Fitting a nanobody to a DUF86 domain protein

A histidine on one of the target's helices marks this binding site, with a loop carrying two prolines, a lysine and several acidic side chains nearby. The target is a DUF86 domain-containing protein from Chloroflexota, and the binder is a 113-residue nanobody. The structures and every effect on binding described here come from prediction, so they are presumably sensible estimates, but none has been measured.

Target sequence: MTRGLYMRRSPERDRVHLLRMRDAAQYAQQFAAGREIEELNTDIQFRMALVKAVELIGESARRTSDELRSQQPQLPWKKMIGMRNVLVHNYWAIEQDEFWDAVQNHIPALITELERLIELENKRRTE

Starting nanobody: EVQLVESGGGVVQPGGSLRLSCVASRITDDFYWMAWYRQTPGNQRDWLATIMSGGSTLYADSVKGRFTVSRDNAKNTVYLQMNSLRPEDTALYYCRDPFSSYWGQGTLVTVSS

This is the structural model for those sequences.
């Protein structure tokens, strides 16, 4: 059945979203490298790019399957999705200190966890 | 609503040790990444350390080798073991889920002669 086959391809769709998530996280890390928190208020291009990169992390997380998320509880799925929802609805009301902390101090660990998960997903596809 | 309670602060001499605790009053499923921060008067809060649910840890350069974060998931508790304390470690210490906006009351650590 064609519908059943597409449902059974959720690991392949999950891999695409994990890659997008990792790429967005890497962009956030690159954009924030060498920057100071005050630049969020003085460089609108920087602010918009960084906020968009973080938004894309959460959007990609939201699009992963419930099965993947339940099997990988070490990633903060609900929190990443929740942050994206705040950014989409309250772009100008971001709590800057908390946002900056997440980007500067926690995105690198997220990238490491995503790379590990992508590797696990690659192994599942070859088996 | 999840509330986090920090405790274990106190007065200690330079070179001394303290162990801070962070207890969640209610954790249903997201006692996942927990982080420690500190704040001195007139300054922003500084990130110190993070522990993930699998036990992996991250440390700020300023505290590497002196502070150790650990967790007891059965007790919904995260700990910060602080060794070789210095006067500049004097601060109000907080724990937090780094992906939330909640801040507790903190626990005061004073390092003085």
């Amino acid at each position: 059945m064609t519908r059943g086959l597409y449902m059974r391809r959720s690991p392949e769709r999950d891999r695409v979203h994990l890659l997008r998530m990792r790429d967005a996280a890497q962009y956030a890390q690159q954009f924030a490298a060498g920057r100071e928190i005050e630049e969020l208020n003085t460089d609108i291009q920087f602010r918009m790019a960084l906020v968009k990169a973080v938004e894309l992390i959460g959007e990609s997380a939201r699009r992963t399957s419930d099965e993947l998320r339940s099997q990988q509880p070490q990633l903060p799925w609900k929190k990443m999705i929740g942050m994206r929802n705040v950014l989409v609805h309250n772009y100008w009301a971001i709590e800057q200190d908390e946002f900056w902390d997440a980007v500067q101090n926690h995105i690198p660990a997220l990238i490491t966890e995503l790379e590990r998960l992508i590797e696990l997903e690659n192994k599942r596809r070859t088996e | 609503e999840v509330q986090l309670v920090e405790s274990g602060g106190g007065v200690v001499q330079p070179g001394g040790s303290l162990r801070l605790s962070c207890v969640a009053s209610r954790i249903t499923d997201d006692f996942y990444w927990m982080a420690w921060y500190r704040q001195t008067p007139g300054n922003q809060r500084d990130w110190l350390a993070t522990i993930m649910s699998g036990g992996s840890t991250l440390y700020a350069d300023s505290v590497k080798g002196r502070f150790t974060v650990s967790r007891d998931n059965a007790k919904n508790t995260v700990y910060l073991q602080m060794n070789s304390l210095r006067p500049e470690d004097t601060a109000l210490y907080y724990c937090r889920d780094p992906f939330s906006s909640y801040w507790g009351q903190g626990t005061l650590v004073t390092v003085s002669s």

Residues are numbered sequentially along each chain, not by an antibody scheme. At the start, binder Trp33, Trp47, Thr50 and Pro98 surround target His106. Binder Asp29, Arg96 and Asp97 form salt bridges with target Lys78, Asp101 and Lys79, respectively. Each round mutates the binder and compares it with the parent sequence, the best design up to that point.

Round 1. Y32N is predicted to boost binding. In the binder's CDR1, Tyr32 rests against target Pro76, and the smaller, polar Asn32 keeps that contact, while framework Trp47 loses its packing against target His106. These changes do not account for the gain, although they suggest that an aromatic ring is unnecessary here. The variant becomes the parent sequence.

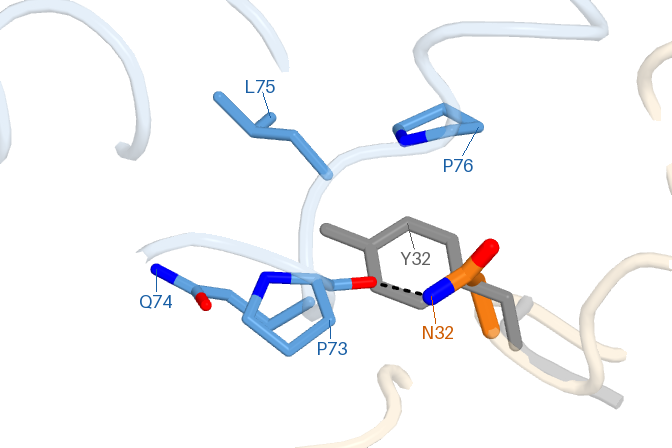
Y32N beside target Pro73, Gln74, Leu75 and Pro76, with the old side chain in gray, the new one in orange and target residues in blue. The close-ups each come from a single predicted structure, whose polar contacts are dashed; some don't hold up in repeat predictions, and the text doesn't count them.

Round 2. R96T brings a large predicted loss. Arg96, in CDR3, forms a salt bridge with target Asp101, and with threonine in its place the model cannot dock the nanobody reliably. Threonine is short and uncharged, so the likely cause is the removal of a positive group that reaches an acidic patch on the target. Arg96 stays.

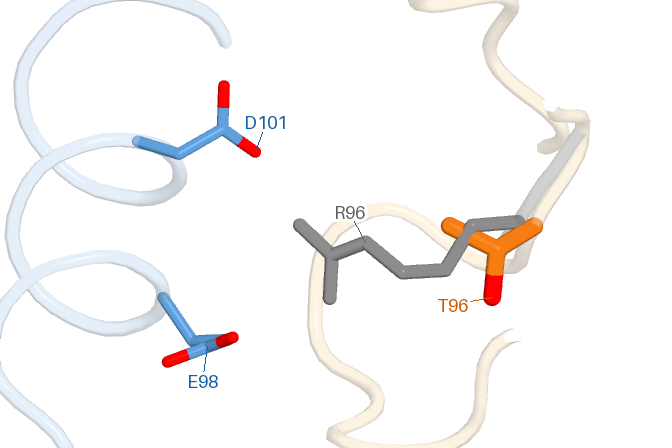
R96T, superposed on the parent pose, near target Glu98 and Asp101.

Round 3. D30E/W33N/T50N/F99I is predicted to diminish binding sharply, leaving no dependable model of the complex. In the parent, Asp30 pairs with target Lys79, and Thr50 hydrogen bonds to target His106. Trp33 donates a hydrogen bond to the backbone of target Gln74 and lies against Pro76, His106, Ala109 and Leu110, while Phe99 contacts target Pro76, Lys79, Met83, Ala102 and His106. Removing both aromatic side chains probably strips away much of the buried surface, but the four mutations cannot be judged separately. None is kept.

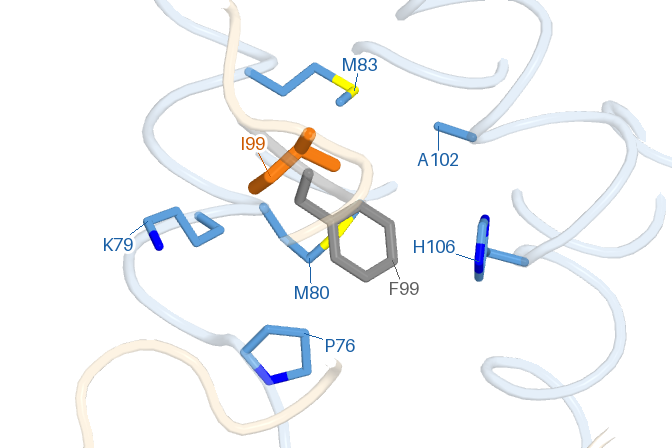
F99I, superposed on the parent pose, among target Pro76, Lys79, Met80, Met83, Ala102 and His106.

Round 4. For W33S/T50Q/S100H/S101K, the predicted loss is severe, and the nanobody's placement becomes uncertain. Serine cannot cover the surface that Trp33 does, and glutamine may be too long to reproduce the hydrogen bond from Thr50 to target His106. In CDR3, Ser100 only grazes target Glu98, and Ser101 hydrogen bonds to target Glu95. Histidine and lysine might seem suited to those acidic neighbors, but any benefit is hidden in this combination. The parent sequence is unchanged.

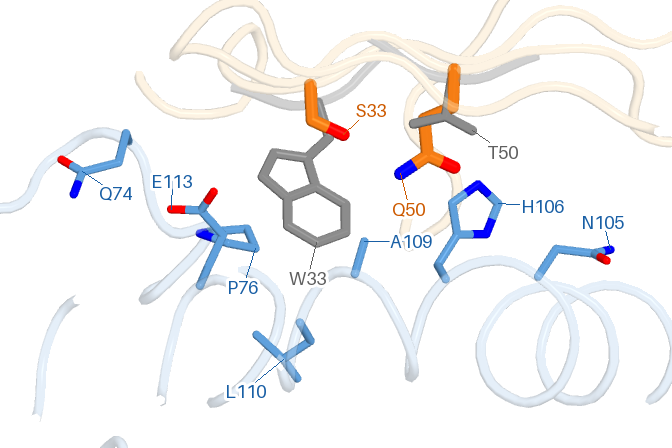
W33S and T50Q, superposed on the parent pose, with target Gln74, Pro76, His106, Ala109 and Leu110.

Round 5. R96N/F99L is expected to diminish binding greatly, and no trustworthy complex emerges. Like threonine in round 2, asparagine lacks the charge that pairs Arg96 with target Asp101, which may be explanation enough. Leucine preserves the hydrophobic character of Phe99 but not its broad, flat contact between target Pro76 and His106, and its own cost is unknown. Both mutations are dropped.

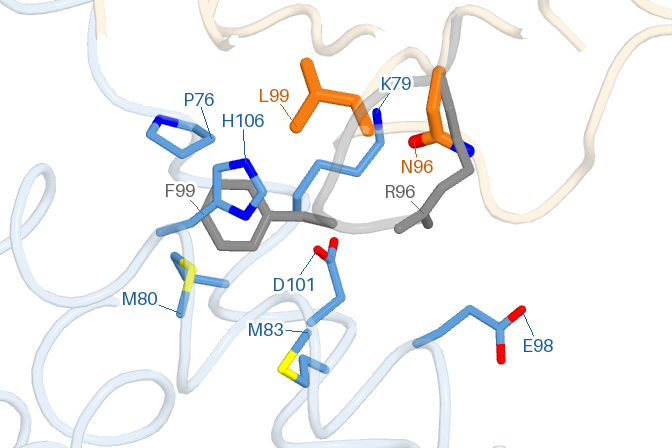
F99L and R96N, superposed on the parent pose, facing target Pro76, Lys79, Met83, Asp101 and His106.

Round 6. A large predicted loss follows N32I. Asn32 packs against target Pro76, whereas Ile32 touches Gln74 and Leu75 as well, and binder Trp47 regains its packing with target His106. The longer contact list does not explain the result. One possibility is that a branched, wholly nonpolar side chain suits this target loop less well than asparagine or tyrosine, both of which carry a polar group. Asn32 is retained.

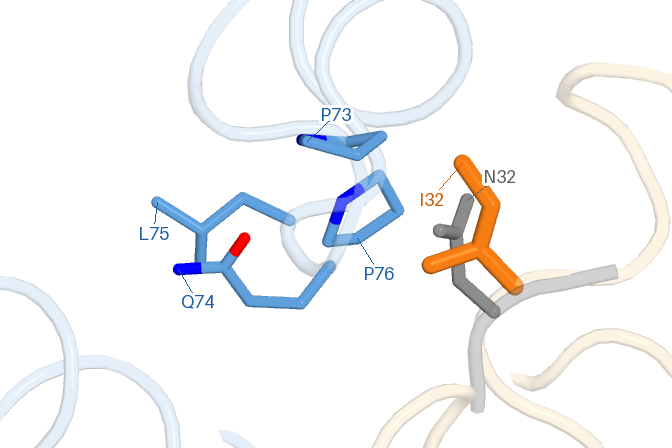
N32I alongside target Pro73, Gln74, Leu75 and Pro76.

Round 7. D97Q/S100D is predicted to boost binding substantially. The salt bridge to target Lys79 moves along CDR3: binder position 97 gives it up but still packs against the lysine as glutamine, while Asp100 both packs and pairs with it, replacing a serine that hardly met the target. Binder Trp47 loses a hydrogen bond to target His106, and Met52 loses contact with target Glu113. Position 100 may offer a better approach to the lysine, though neither mutation is tested alone. Both enter the parent sequence.

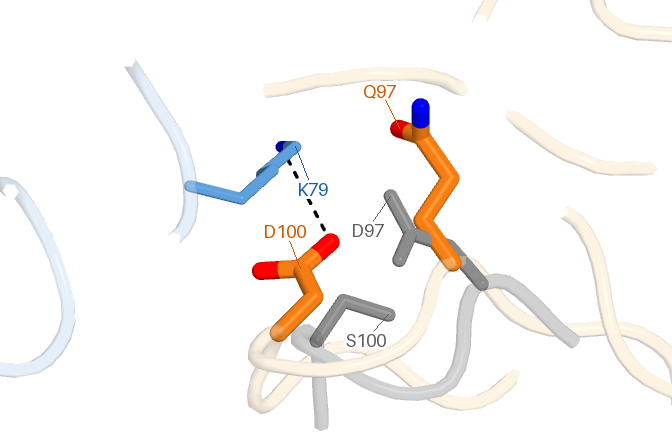
S100D and D97Q around target Lys79.

Round 8. With D29A/S53D/P98W/D100E, binding is predicted to diminish steeply, and the model settles on no reliable arrangement. Alanine removes the charge that pairs Asp29 with target Lys78, and aspartate replaces CDR2's Ser53, which hydrogen bonds to the backbone of target Gln74. Tryptophan is far bulkier than Pro98, which sits against target His106, and could also alter the shape of CDR3. Glutamate keeps the charge of Asp100 but extends its reach past the length that pairs with target Lys79 in the parent. Any of these could contribute, and all are discarded.

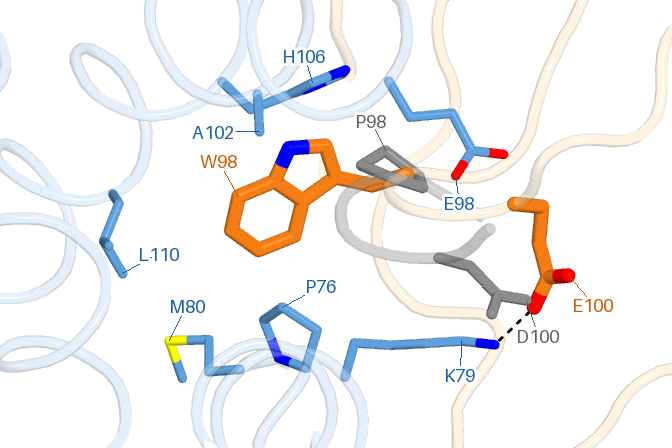
P98W and D100E near target Pro76, Lys79, Met80, Ala102 and His106.

Round 9. D29F/D30R/N32D/Q97D gives a heavy predicted loss. Phe29 forfeits the salt bridge to target Lys78, and neither it nor Arg30 makes a lasting contact. In the current parent, Asn32 hydrogen bonds to the backbone of target Pro73 and Leu75; Asp32 instead pairs with target Lys79, as does Asp97, while Asp100 stops packing there. Binder Arg26 also comes close to that lysine, a like charge. Binder Phe31 gains contact with target Pro73 and Trp47 a hydrogen bond to His106, yet the exchange is unfavorable. Extra acids around one lysine apparently fail to offset the other changes, and the parent sequence stands.

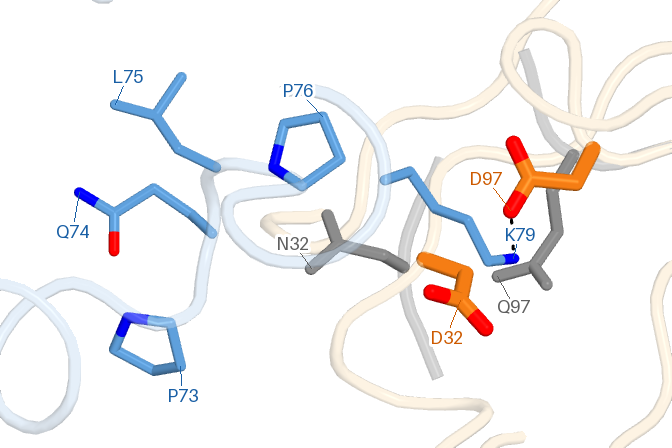
N32D and Q97D with target Pro73, Leu75, Pro76 and Lys79.

Round 10. W33N/S53W/F99E/D100E is predicted to diminish binding drastically, with no credible docking. Both Trp33 and Phe99 give way to polar residues, and Glu99 would put a charge where the phenyl ring meets target Met80, Met83 and Ala102. Burying that charge is probably costly. Tryptophan may also crowd target Gln74 where Ser53 fits, and position 100 again lengthens beside target Lys79. The individual effects are unresolved, and the variant is set aside.

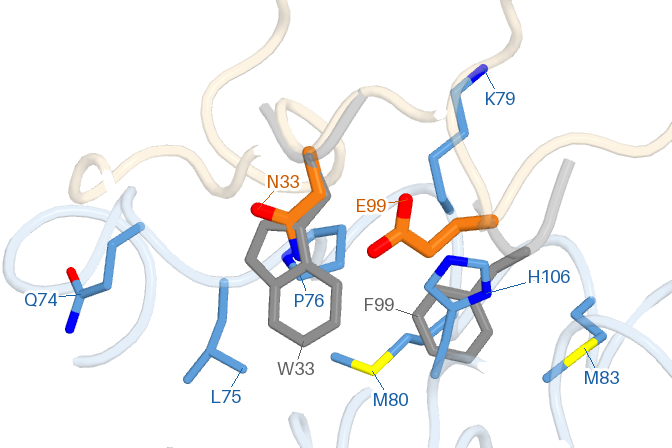
F99E and W33N, superposed on the parent pose, near target Gln74, Pro76, Lys79, Met80, Met83 and His106.

Round 11. F31Y/N32Y/A35G/S53G yields a predicted gain. Phe31 has no persistent contact, but Tyr31 packs against target Pro73 and Gln74. Position 32, tyrosine once more, gives up its backbone hydrogen bonds and its contact with target Pro76. Gly35 loses alanine's faint touch on target His106, and Gly53 only brushes target Gln74. Elsewhere, binder Trp47 gains packing with target His106 and Met52 with Ala109, while Trp33 withdraws from Ala109 and Leu110. The glycines may let the binder settle differently, with Tyr31 taking over at the target loop, but no single mutation can be credited. All four pass into the parent sequence.

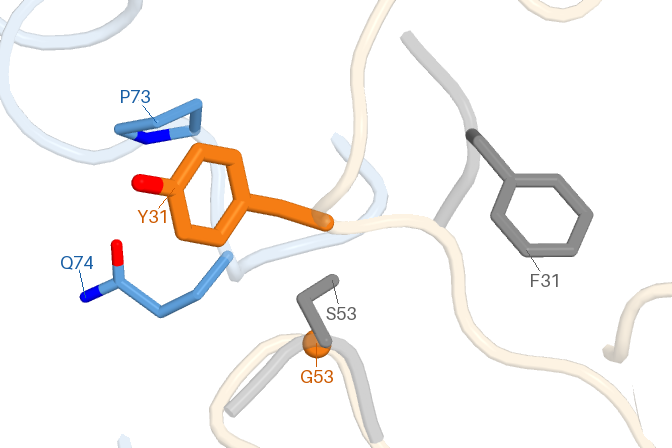
F31Y and S53G beside target Pro73 and Gln74, with the earlier binder superposed on the new pose.

Round 12. The prediction for Y31D/F99Y/D100L/S101R is a major loss, with the binding mode left in doubt. Aspartate removes the ring that Tyr31 lays against target Pro73 and Gln74, and leucine cannot form the salt bridge from Asp100 to target Lys79. Arginine replaces Ser101, now hydrogen bonded to target Glu98, and Tyr99 adds a hydroxyl to a closely surrounded ring. This round cannot tell these effects apart, and nothing is carried forward.

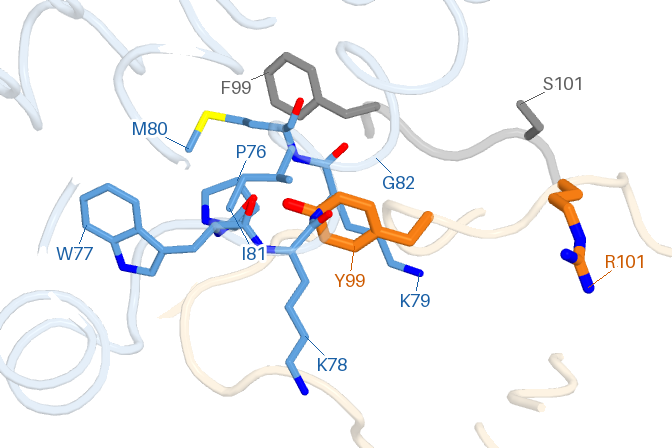
F99Y and S101R, superposed on the parent pose, near target Pro76, Lys78, Lys79 and Met80.

Round 13. G54N/L58V, both in CDR2, is predicted to diminish binding markedly. Gly54 scarcely reaches target Gln74, whereas Asn54 packs against it and hydrogen bonds to target Glu113. The shorter Val58, however, loses leucine's contact with target Ala109. Binder Trp33 picks up Ala109, but Trp47 and Trp103 lose their packing with target His106 and Glu98. The new hydrogen bond may come at the price of a poorer fit across the interface, so Gly54 and Leu58 remain.

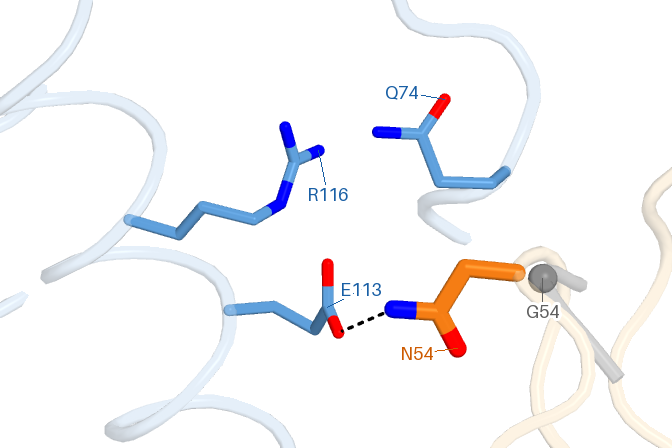
G54N with target Gln74, Glu113 and Arg116.

Round 14. F99Y alone produces a large predicted loss, and the model can no longer place the nanobody with confidence. Phe99 is enclosed by target Pro76, Lys79, Met80, Met83, Ala102 and His106. Tyrosine differs by just a hydroxyl, so this mostly nonpolar pocket probably lacks either the room or a hydrogen-bonding partner for it. This mutation may by itself account for round 12. Phe99 is kept.

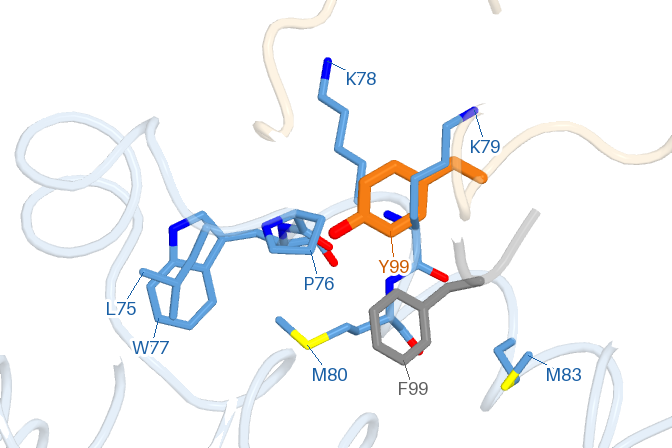
F99Y, superposed on the parent pose, among target Leu75, Pro76, Lys79, Met80 and Met83.

Round 15. Binding is predicted to diminish strongly with G54T/F99I, which gives no well-defined complex. Isoleucine is nonpolar, but its branched shape is unlikely to fill the Phe99 pocket as a flat ring does. Threonine at position 54, on the fringe of target Gln74, may also restrict a turn that glycine permits. Either could be responsible, and neither is adopted.

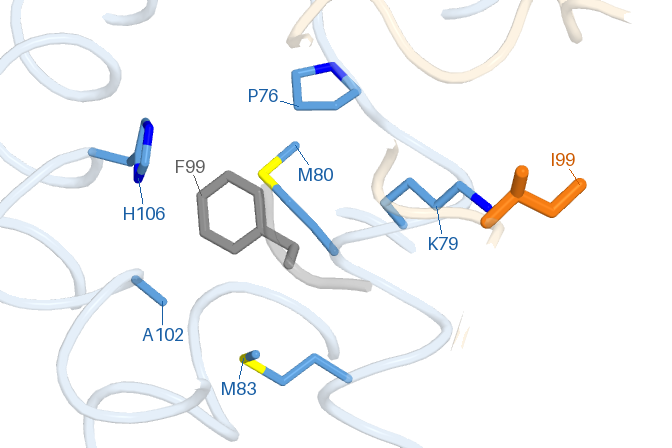
F99I, superposed on the parent pose, with target Pro76, Lys79, Met80, Met83, Ala102 and His106.

Round 16. Q97R/S101L leads to a steep predicted loss and an unreliable placement. Gln97 packs against target Lys79, so arginine would bring a positive charge next to another. Leucine cannot make the hydrogen bond from Ser101 to target Glu98. Both changes plausibly work against the local chemistry, although their shares are unknown. The parent sequence is retained.

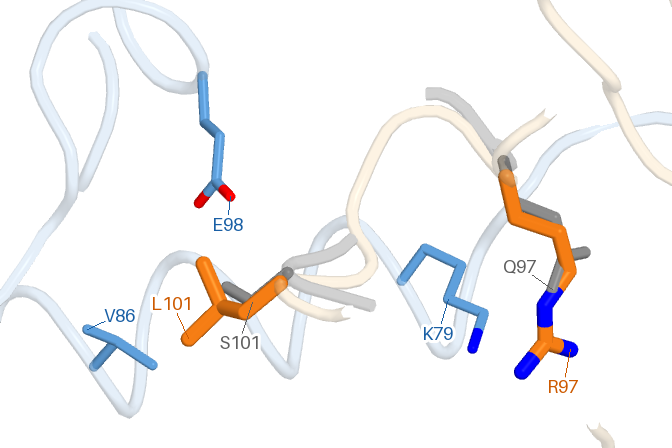
S101L and Q97R, superposed on the parent pose, near target Lys79, Val86 and Glu98.

The best design is the one from round 11, which has a confidently modelled interface and a large predicted gain over the start. It carries F31Y/A35G/S53G/D97Q/S100D, with position 32 back at its original tyrosine.

Final nanobody: EVQLVESGGGVVQPGGSLRLSCVASRITDDYYWMGWYRQTPGNQRDWLATIMGGGSTLYADSVKGRFTVSRDNAKNTVYLQMNSLRPEDTALYYCRQPFDSYWGQGTLVTVSS

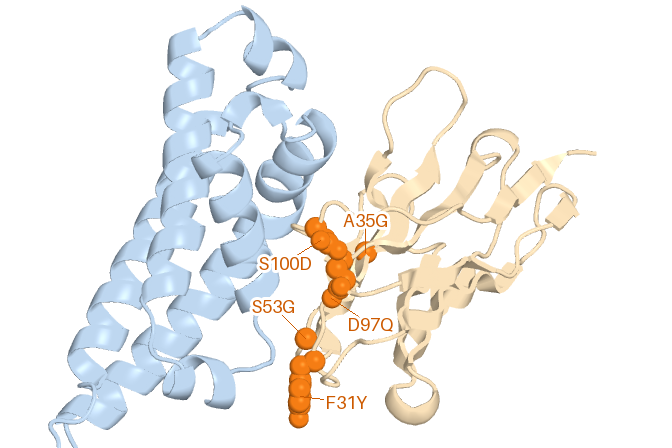
The final complex, with the target in pale blue, the binder in pale orange and side chains that differ from the start as orange spheres.

For this target, the predictions favor a nonpolar, aromatic center bordered by matched charges. The clearest preferences, each supported by a single mutation, are phenylalanine at binder position 99, in the pocket between target Pro76, Met80, Met83 and His106, and arginine at 96, opposite target Asp101. Target Lys79 appears best served by Asp100 together with a neutral Gln97.

Other positions are supported only by modelled contacts or combined mutations. Binder Trp33, Trp47, Thr50 and Pro98 surround target His106, Tyr31 covers target Pro73 and Gln74, and Met52 and Leu58 supply nonpolar contact with target Ala109. Along the target's acidic edge, binder Tyr37 hydrogen bonds to Asp101, Ser101 and Trp103 hydrogen bond to Glu98, and Arg45 pairs with Asp97.

The predictions disfavor even an added hydroxyl at binder position 99, a short neutral residue at 96 and isoleucine at 32. Less certainly, they argue against shrinking Trp33 or placing positive charge beside target Lys79. An added contact is not enough to justify a mutation, since several variants gain contacts and are still predicted to bind much less well.